# A Helical Face and an Acidic Loop: Designing a Nanobody Against a Ferritin-like Protein

Our target was the ferritin-like diiron domain-containing protein from Synechococcus, and the binder was a nanobody. The site posed a mixed chemical problem. Its helices offered greasy residues such as Leu37 and Met41, but set them among glutamines, His34 and the acidic Asp30, Asp48 and Asp117. Beside them lay a loop with Pro92, Glu94, Ala96 and Thr97. A binder had to bury the apolar patches without leaving the polar and charged groups unanswered.

Every structure here was computed, and each change in binding is a prediction model's judgment of the modelled interface, not a laboratory measurement. Residues are numbered sequentially along each chain, not by an antibody scheme.

Target sequence: MTTTPNTEALAVASRPAQRRRPVPRALAADVLSHLQLHLQMELQASYDYFRLAVWFAERDLKGFAAFARQEALSEHQHACLVADHLIDRSQPVELATLQPNTDTWDSVEAATKFVFDNEVAVTASAQQIYSMAERAGDYITSVFLDGILQQQTDSEAQAAYMMSRVRLAGEDAAALLLIDQELSRGEDDRPRLAKDGDS

Starting nanobody, the first reference: EVQLLESGGGLVQPGGSLRLSCAASGRLPDLAILAWFRQAPGKERELVSEISRRGDTNYADSVKGRFTISRDNSKNTLYLQMNSLKPEDTAVYYCNAKQLVGSRLVDYWGQGTLVTVSS

Computed backbone of the complex, before any changes:
Amino acid sequence: MTTTPNTEALAVASRPAQRRRPVPRALAADVLSHLQLHLQMELQASYDYFRLAVWFAERDLKGFAAFARQEALSEHQHACLVADHLIDRSQPVELATLQPNTDTWDSVEAATKFVFDNEVAVTASAQQIYSMAERAGDYITSVFLDGILQQQTDSEAQAAYMMSRVRLAGEDAAALLLIDQELSRGEDDRPRLAKDGDS
Amino acid sequence: EVQLLESGGGLVQPGGSLRLSCAASGRLPDLAILAWFRQAPGKERELVSEISRRGDTNYADSVKGRFTISRDNSKNTLYLQMNSLKPEDTAVYYCNAKQLVGSRLVDYWGQGTLVTVSS
Repeated sequence: MTTTPNTEALAVASRPAQRRRPVPRALAADVLSHLQLHLQMELQASYDYFRLAVWFAERDLKGFAAFARQEALSEHQHACLVADHLIDRSQPVELATLQPNTDTWDSVEAATKFVFDNEVAVTASAQQIYSMAERAGDYITSVFLDGILQQQTDSEAQAAYMMSRVRLAGEDAAALLLIDQELSRGEDDRPRLAKDGDS
Repeated sequence: EVQLLESGGGLVQPGGSLRLSCAASGRLPDLAILAWFRQAPGKERELVSEISRRGDTNYADSVKGRFTISRDNSKNTLYLQMNSLKPEDTAVYYCNAKQLVGSRLVDYWGQGTLVTVSS
């Protein structure tokens, strides 16, 4: 007489979710592999921006620190979206070691260039995967990436604007503190000509 | 940092076979994608095949069914078995490793090995 009937069957049924759902269509192998790399890139970028926020806070630049923290949250959200896409497509999610960022930036300008260069790299990766998805006829992945790429247009433009403002300020502490104050108040948005209701 | 060295190229008749090897002499990160590219004279370098660490493979349409990519993770070695070779397969073949260094995607390249398919 068994003392734990069906316990072994329940343990077997608790296997990873890949076995629990029908999987009518898998991702193309290159799309899958490069989405895994992109997920890792987004997580690493989020971690890097957290370090950058610390770097700004240590220098009493609270507006810049808040900006970097918001960028860290944005990259984390992108990582969540990529992971969710993989999960929804019944694909594995592979996680790897994140590297602690130990960068020291020589100036606020160098720090803002770091953000801009990272955003460009994220965009380039997403664009490559978009091309792979299109070649594979995986339009669901293409639609998913449209959302990320649209956000990247705004992220790159905002980072470029920030870098331009900081370059104008140079090493003038008063000018940098003015920009920092604008960031603290949310008054740092790049200029836009199009407004809601212009249709 | 990884160094990549290709071998196995040479002259072969149409319909013949060759096996290319690429030895990696460094650490490959967990998510590194290994690939073969080729560059024919006067053309841009193009992807031939790639393989993930878990063994997921992708092939250019022009080589599907004729070429087989594989990797031996214990030896840090990438292979390309090329069967039913055609004159249009003539190119310098390059080993590639795509990996993250920090938050940046970086490509590492070998020196290339020449494959000539001629009657």

## Trial 1: Asp56→Leu

Binding to the target under Asp56→Leu, in CDR2, was predicted to be preserved. Asp56 had only grazed the target's Ala29, Leu32 and Ser33, whereas the new leucine packed against Leu32. Elsewhere, the binder's Ser103 gained a hydrogen bond to the target's Asn118, while Arg54 lost its contact with Pro92. The added greasy contact was perhaps too small to matter. The reference kept Asp56.

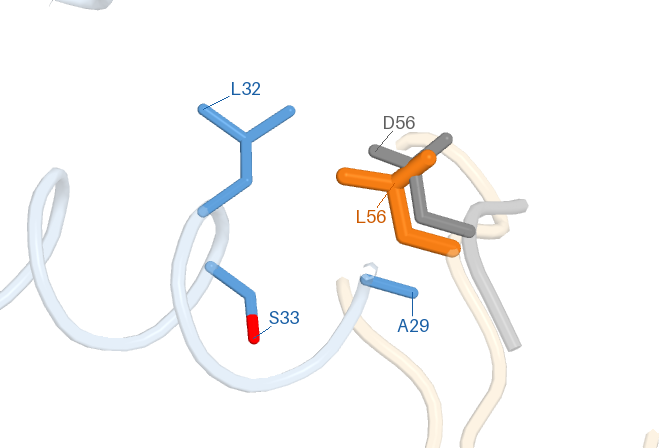
Asp56→Leu near the target's Ala29, Leu32 and Ser33, with the old side chain in gray, the new one in orange and the target's residues in blue. In every panel, a dashed line is a polar contact in that particular model; the discussion ignores those that don't recur across predictions.

## Trial 2: Leu100→Tyr

In the presence of Leu100→Tyr, in CDR3, binding to the target appeared greatly diminished in the prediction. Leu100 had packed on the target's Leu37, Gln40 and Met41. With tyrosine, the model could not settle on a trustworthy placement, so no new contacts can be described. A likely reason is that the larger, more polar ring suited this leucine-sized spot poorly. Leu100 stayed in the reference.

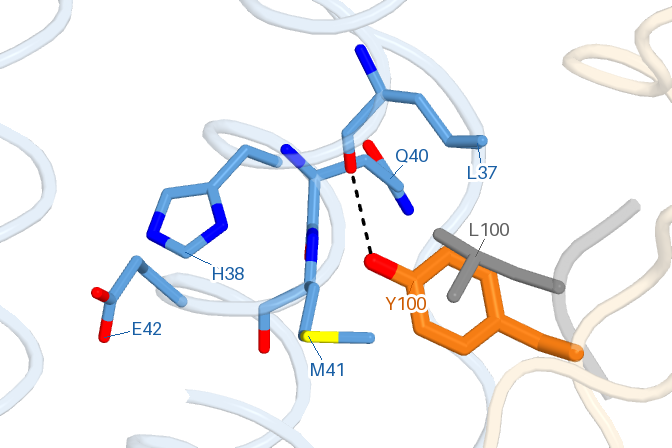
Leu100→Tyr, with the target's Leu37, His38, Gln40, Met41 and Glu42.

## Trial 3: Lys98→Tyr

With Lys98→Tyr installed in CDR3, the binder was predicted to prove superior. Lysine had lain against the target's His34 and Leu37. Tyrosine kept both contacts and added a hydrogen bond to Gln128. Ser103 also gained a bond to the target's Asn118, although Leu100 lost its contact with Leu37. Tyrosine probably helped by pairing an aromatic face with a polar hydroxyl. Tyr98 was carried forward in the new reference.

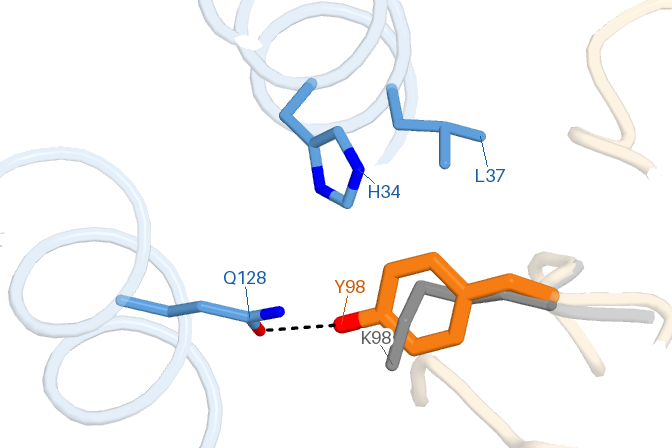
Lys98→Tyr, with the target's His34, Leu37 and Gln128.

## Trial 4: Leu31→Trp with Gly102→Ser

Leu31→Trp in CDR1 and Gly102→Ser in CDR3, taken together: a far worse binder, by prediction. Leu31 had packed on the target's Gln40, Glu94 and Ala96; tryptophan touched Leu37 and Ala96 instead. Position 102 made only slight contact near Gln44 before and after, with serine also grazing Asp48. Tryptophan's bulk may have been hard to fit, but the pairing leaves the blame unassigned. The reference was unchanged.

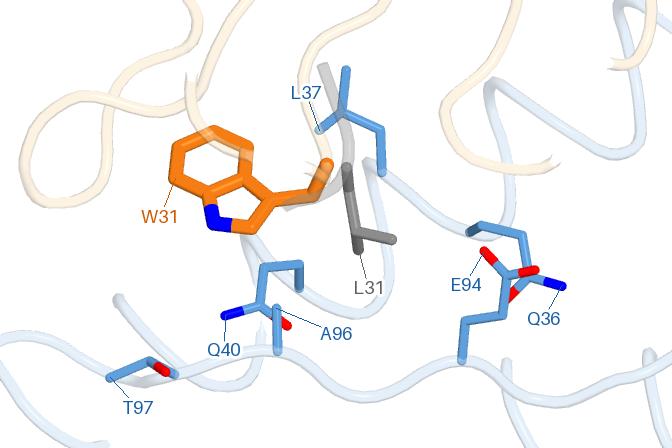
Leu31→Trp, with the target's Gln36, Leu37, Gln40, Glu94, Ala96 and Thr97.

## Trial 5: Glu50→Phe with Leu100→Asp

For the variant carrying Glu50→Phe in CDR2 and Leu100→Asp in CDR3, predicted target affinity was far lower than the reference's. Glu50 had sat lightly beside the target's Asp30, Ser33 and His34, and Leu100 had packed on Gln40, Met41 and Gln44. Neither new side chain could be placed reliably. Aspartate put a charge where a greasy side chain had met Met41, a plausible cost, though phenylalanine may share the responsibility. Neither replacement was kept.

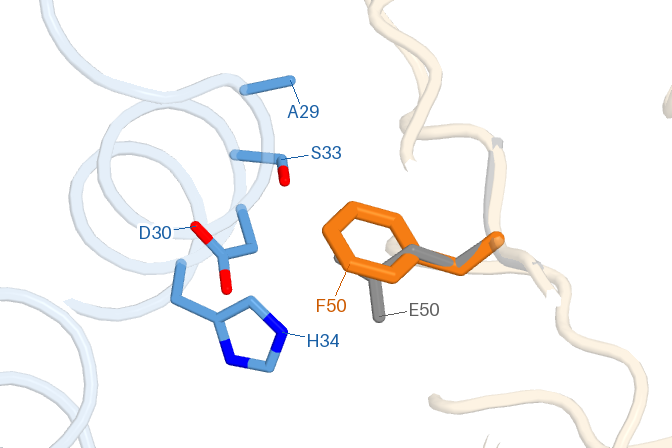
Glu50→Phe laid onto the earlier design's pose, with the target's Ala29, Asp30, Ser33 and His34.

## Trial 6: Leu100→Ala with Arg104→Tyr

Together, Leu100→Ala and Arg104→Tyr, both in CDR3, were a predicted loss for binding. Alanine only brushed the target's Leu37 and Gln40, where leucine had packed on Gln40, Met41 and Gln44. Arg104 had packed on Asp117 and Asn118 and hydrogen-bonded to Asn118; tyrosine packed on Asp117 and Ala121, without that bond. The shrunken side chain at 100 probably buried less surface, but the two effects cannot be separated. The reference stood.

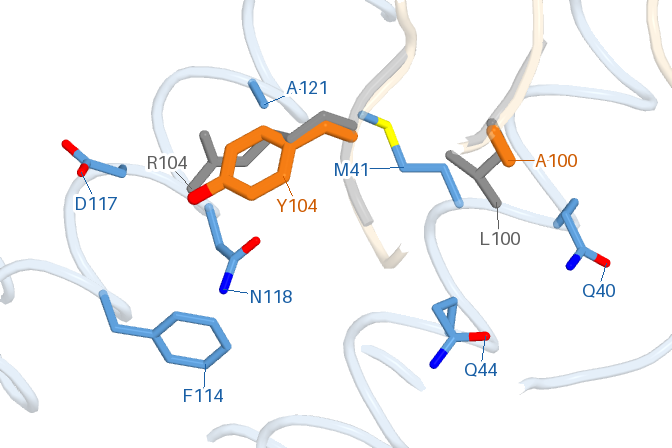
Leu100→Ala and Arg104→Tyr, with the target's Gln40, Met41, Gln44, Phe114, Asp117, Asn118 and Ala121.

## Trial 7: Tyr98→Arg with Gly102→Ala

Binding to the target under Tyr98→Arg and Gly102→Ala, again both in CDR3, was predicted to be impaired. Arginine kept the contact with the target's Leu37 and the hydrogen bond to Gln128, but lost His34. Alanine at 102, like glycine, merely grazed Gln44, and Leu105 gained a contact with Ser125. Losing the aromatic ring beside His34 may have hurt, although Gly102→Ala was not tested alone. Tyr98 and Gly102 remained.

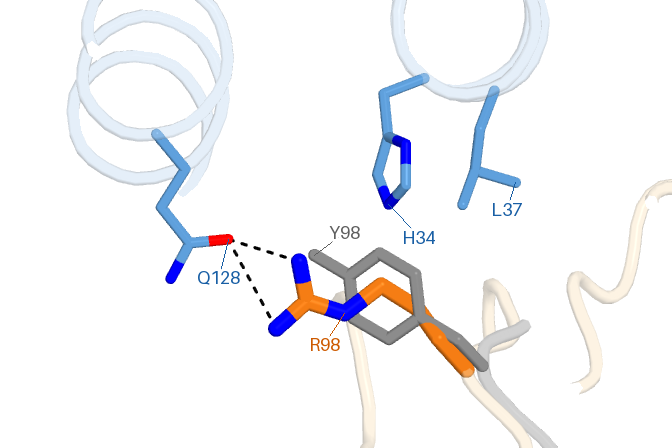
Tyr98→Arg, with the target's His34, Leu37 and Gln128.

## Trial 8: Arg53→His

In the presence of Arg53→His, in CDR2, binding to the target appeared diminished in the prediction. Arg53 had made no steady contact with the target, while histidine packed on Glu94. A contact was gained and yet the design fared worse, so the contacts do not explain this result. Arg53 was retained.

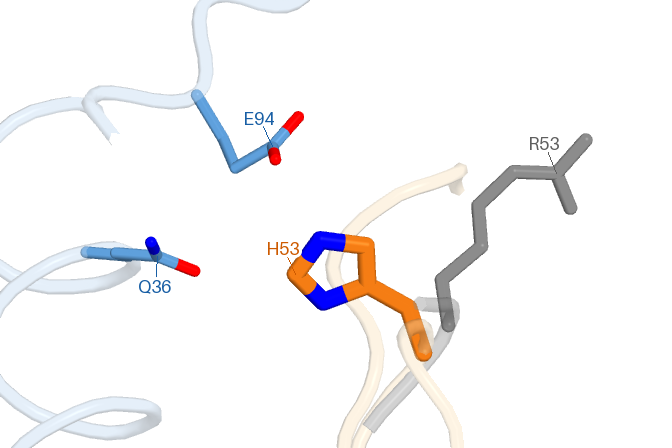
Arg53→His, with the target's Gln36 and Glu94.

## Trial 9: Ser103→His with Arg104→Tyr

With Ser103→His and Arg104→Tyr installed side by side in CDR3, the binder was predicted to prove far inferior. Ser103 had hydrogen-bonded to the target's Asp48 and Asn118; histidine packed on Phe114 and Asn118 instead. Arg104 gave up its packing on Asp117 and Asn118 and its bond to Asn118, and tyrosine packed only on Ala121. The lost polar contacts offer a reasonable explanation, shared between the two positions. Both original residues stayed.

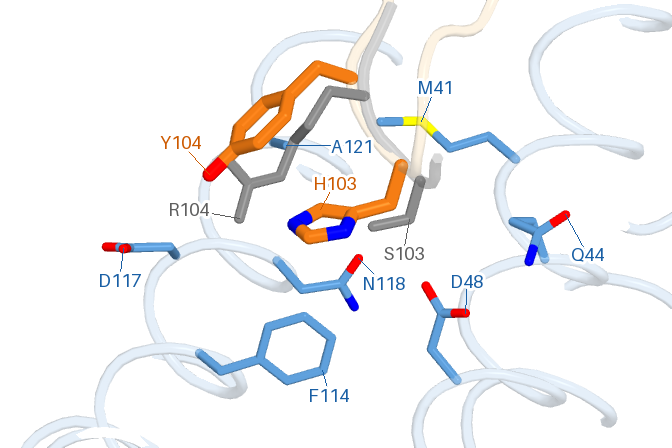
Ser103→His and Arg104→Tyr, with the target's Met41, Gln44, Asp48, Phe114, Asp117, Asn118 and Ala121.

## Trial 10: Arg54→Trp

Arg54→Trp, in CDR2: a far worse binder, by prediction. Arg54 had packed on the target's Pro92 and Glu94 and formed a salt bridge with Glu94. Tryptophan packed on Gln36 and Glu94 and hydrogen-bonded to Glu94. Arg104 even gained a salt bridge with Asp117 and packing on Ala121, while Leu31 lost its contact with Glu94. The likely cost was the missing positive charge opposite Glu94. Arg54 stayed.

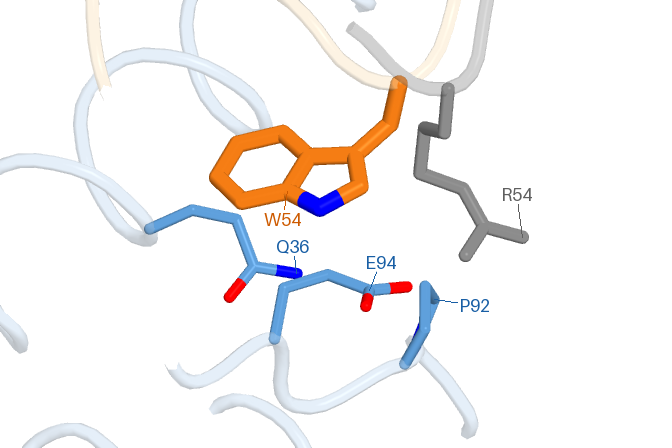
Arg54→Trp, with the target's Gln36, Pro92 and Glu94.

## Trial 11: Asp30→Glu with Thr57→Ala

For the variant carrying Asp30→Glu in CDR1 and Thr57→Ala in CDR2, predicted target affinity was higher than the reference's. The binder's Asp30 had packed on the target's Ala96. Glutamate kept that contact and added hydrogen bonds to Thr97, one of them to its backbone. Position 57 grazed Ala29 before and after. Glutamate's longer side chain may have helped it reach Thr97, but the trial did not isolate it. Both replacements entered the new reference.

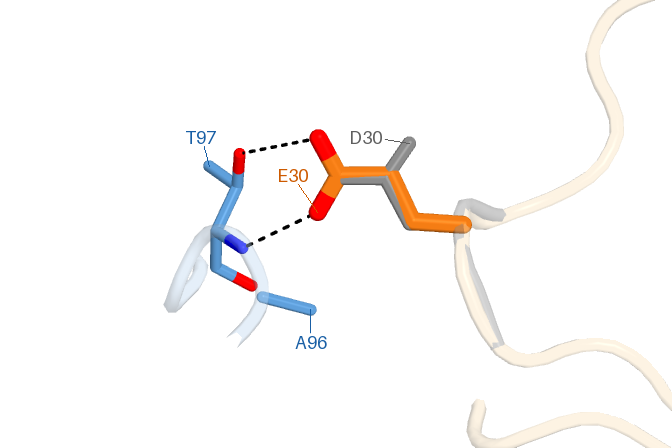
Asp30→Glu, with the target's Ala96 and Thr97.

## Trial 12: Arg54→Leu with Tyr98→Asp

Together, Arg54→Leu in CDR2 and Tyr98→Asp in CDR3 were a large predicted loss for binding. At stake were Arg54's salt bridge with the target's Glu94 and its packing on Pro92, along with Tyr98's contacts with His34, Leu37 and Gln128. The model gave neither new side chain a dependable position. Leucine could not replace arginine's charge, one probable cost, but the share owed to each replacement is unknown. The reference kept both originals.

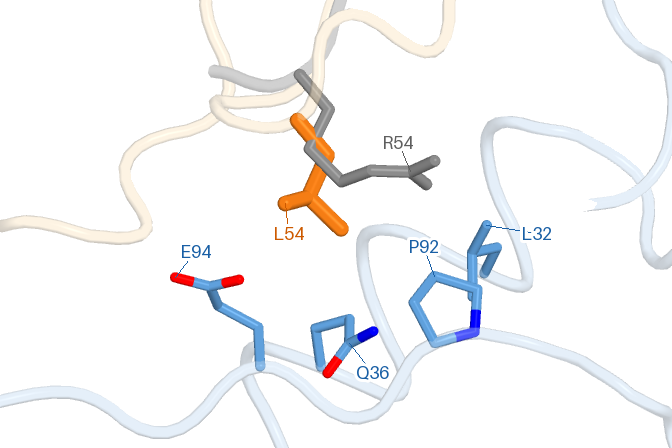
Arg54→Leu, with the target's Leu32, Gln36, Pro92 and Glu94.

## Trial 13: Ile33→Met with Arg104→Met

Binding to the target under Ile33→Met in CDR1 and Arg104→Met in CDR3 was predicted to be severely impaired. Ile33 had packed on the target's Ser33, His34 and Leu37, whereas Arg104 made only slight contact with Asn118 in this reference. The variant's pose was too uncertain to read new contacts from. Methionine's flexibility may have suited position 33 less well than compact isoleucine, but the loss cannot be assigned. Neither methionine was kept.

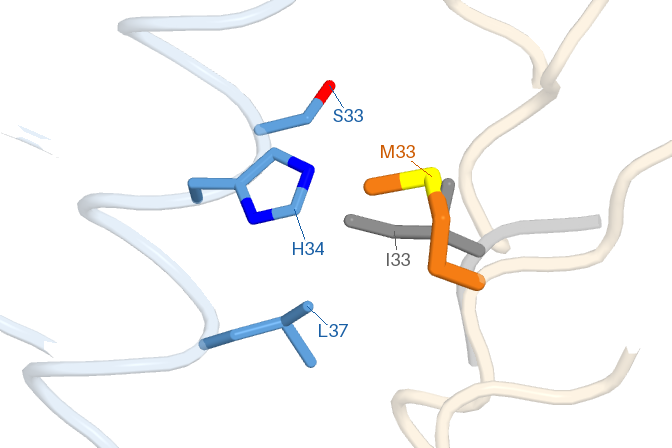
Ile33→Met, with the target's Ser33, His34 and Leu37.

## Trial 14: Leu31→Asn with Asp56→His

In the presence of Leu31→Asn in CDR1 and Asp56→His in CDR2, binding to the target appeared greatly diminished in the prediction. Leu31 had packed on the target's Gln40, Glu94 and Ala96; asparagine held on to Ala96 alone. Asp56 had grazed Ala29, Leu32 and Ser33, and histidine made no lasting contact. Swapping a greasy side chain for a polar one at 31 was plausibly costly, though the pair was tested only together. The reference did not change.

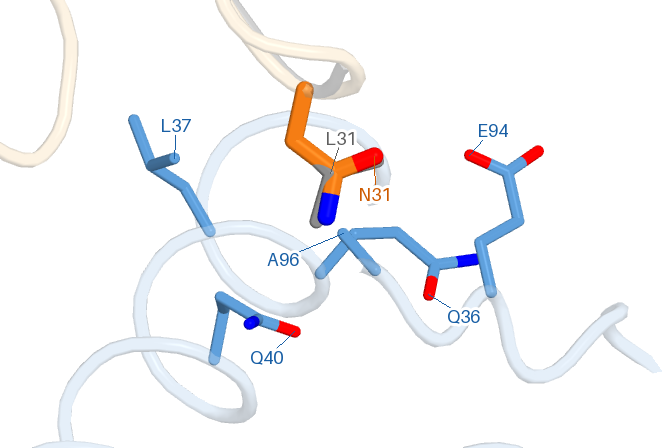
Leu31→Asn, with the target's Gln36, Leu37, Gln40, Glu94 and Ala96.

## Trial 15: Asn58→Ser

With Asn58→Ser installed in CDR2, the binder was predicted to prove superior. Asn58 had packed on the target's Asp30, while serine only skimmed Ala29 and Asp30. Contact became lighter as the prediction improved, so the listed contacts leave the gain unexplained. Ser58 joined the reference.

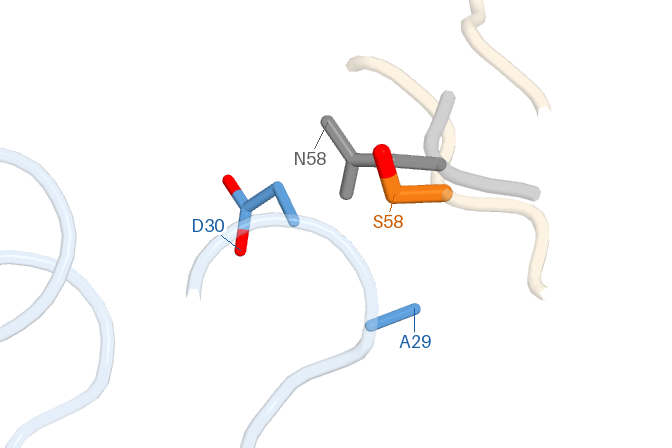
Asn58→Ser, with the target's Ala29 and Asp30.

## Trial 16: Ser58→Tyr

Ser58→Tyr, at the same CDR2 position: no real change in predicted binding. Serine had skimmed the target's Ala29 and Asp30; tyrosine packed on Asp30 and hydrogen-bonded to Arg135. These extra contacts brought no clear predicted benefit, and the contacts alone do not say why. The reference kept Ser58.

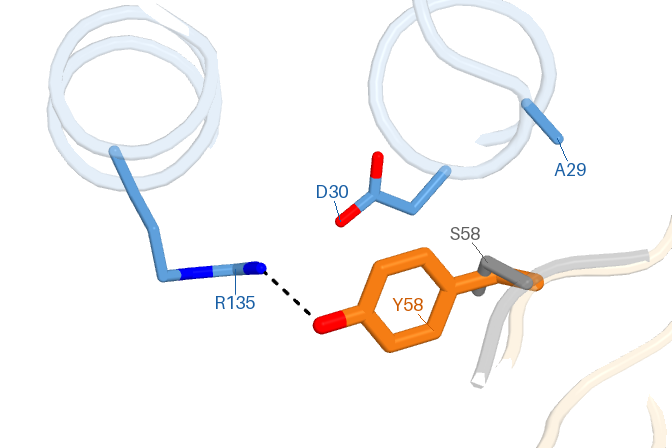
Ser58→Tyr, with the target's Ala29, Asp30 and Arg135.

## The best design

The overall best was the reference set in Trial 15, carrying Asp30→Glu, Thr57→Ala, Asn58→Ser and Lys98→Tyr. It was predicted to bind far better than the starting nanobody, with a confidently modelled interface.

Final nanobody: EVQLLESGGGLVQPGGSLRLSCAASGRLPELAILAWFRQAPGKERELVSEISRRGDASYADSVKGRFTISRDNSKNTLYLQMNSLKPEDTAVYYCNAYQLVGSRLVDYWGQGTLVTVSS

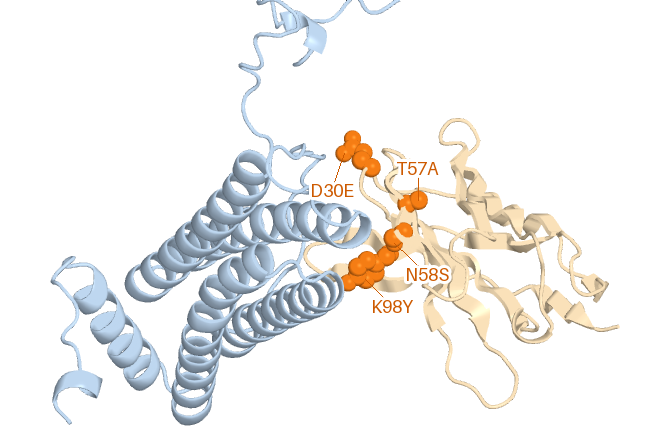
The whole final complex, with the target in pale blue, the binder in pale orange and the side chains that differ from the start as orange spheres.

## What this target wants from a binder

The predictions favored an aromatic residue with a hydroxyl at 98: tyrosine beat lysine outright, touching the target's His34 and Leu37 and bonding to Gln128. They favored arginine at 54, opposite Glu94, where tryptophan alone was costly. At 100 they favored leucine against the helix around Gln40 and Met41; tyrosine alone fared far worse, and alanine and aspartate also lost, though in company.

Other lessons are softer because replacements came in pairs. Leucine at 31 and isoleucine at 33 appeared to be worth keeping as greasy contacts, as did Glu50 near His34. So did Ser103 and Arg104, facing Asp48, Asp117 and Asn118. Glutamate at 30 looked promising for reaching Thr97, but it arrived with alanine at 57.

The edge of CDR2 was less predictable. Position 56 tolerated leucine, and position 58 favored serine over asparagine while accepting tyrosine equally. Arg53 was better left alone, even without a steady contact. The predictions advise against removing the charge at 54, putting bulk or charge at 100, or assuming that more contacts mean better binding.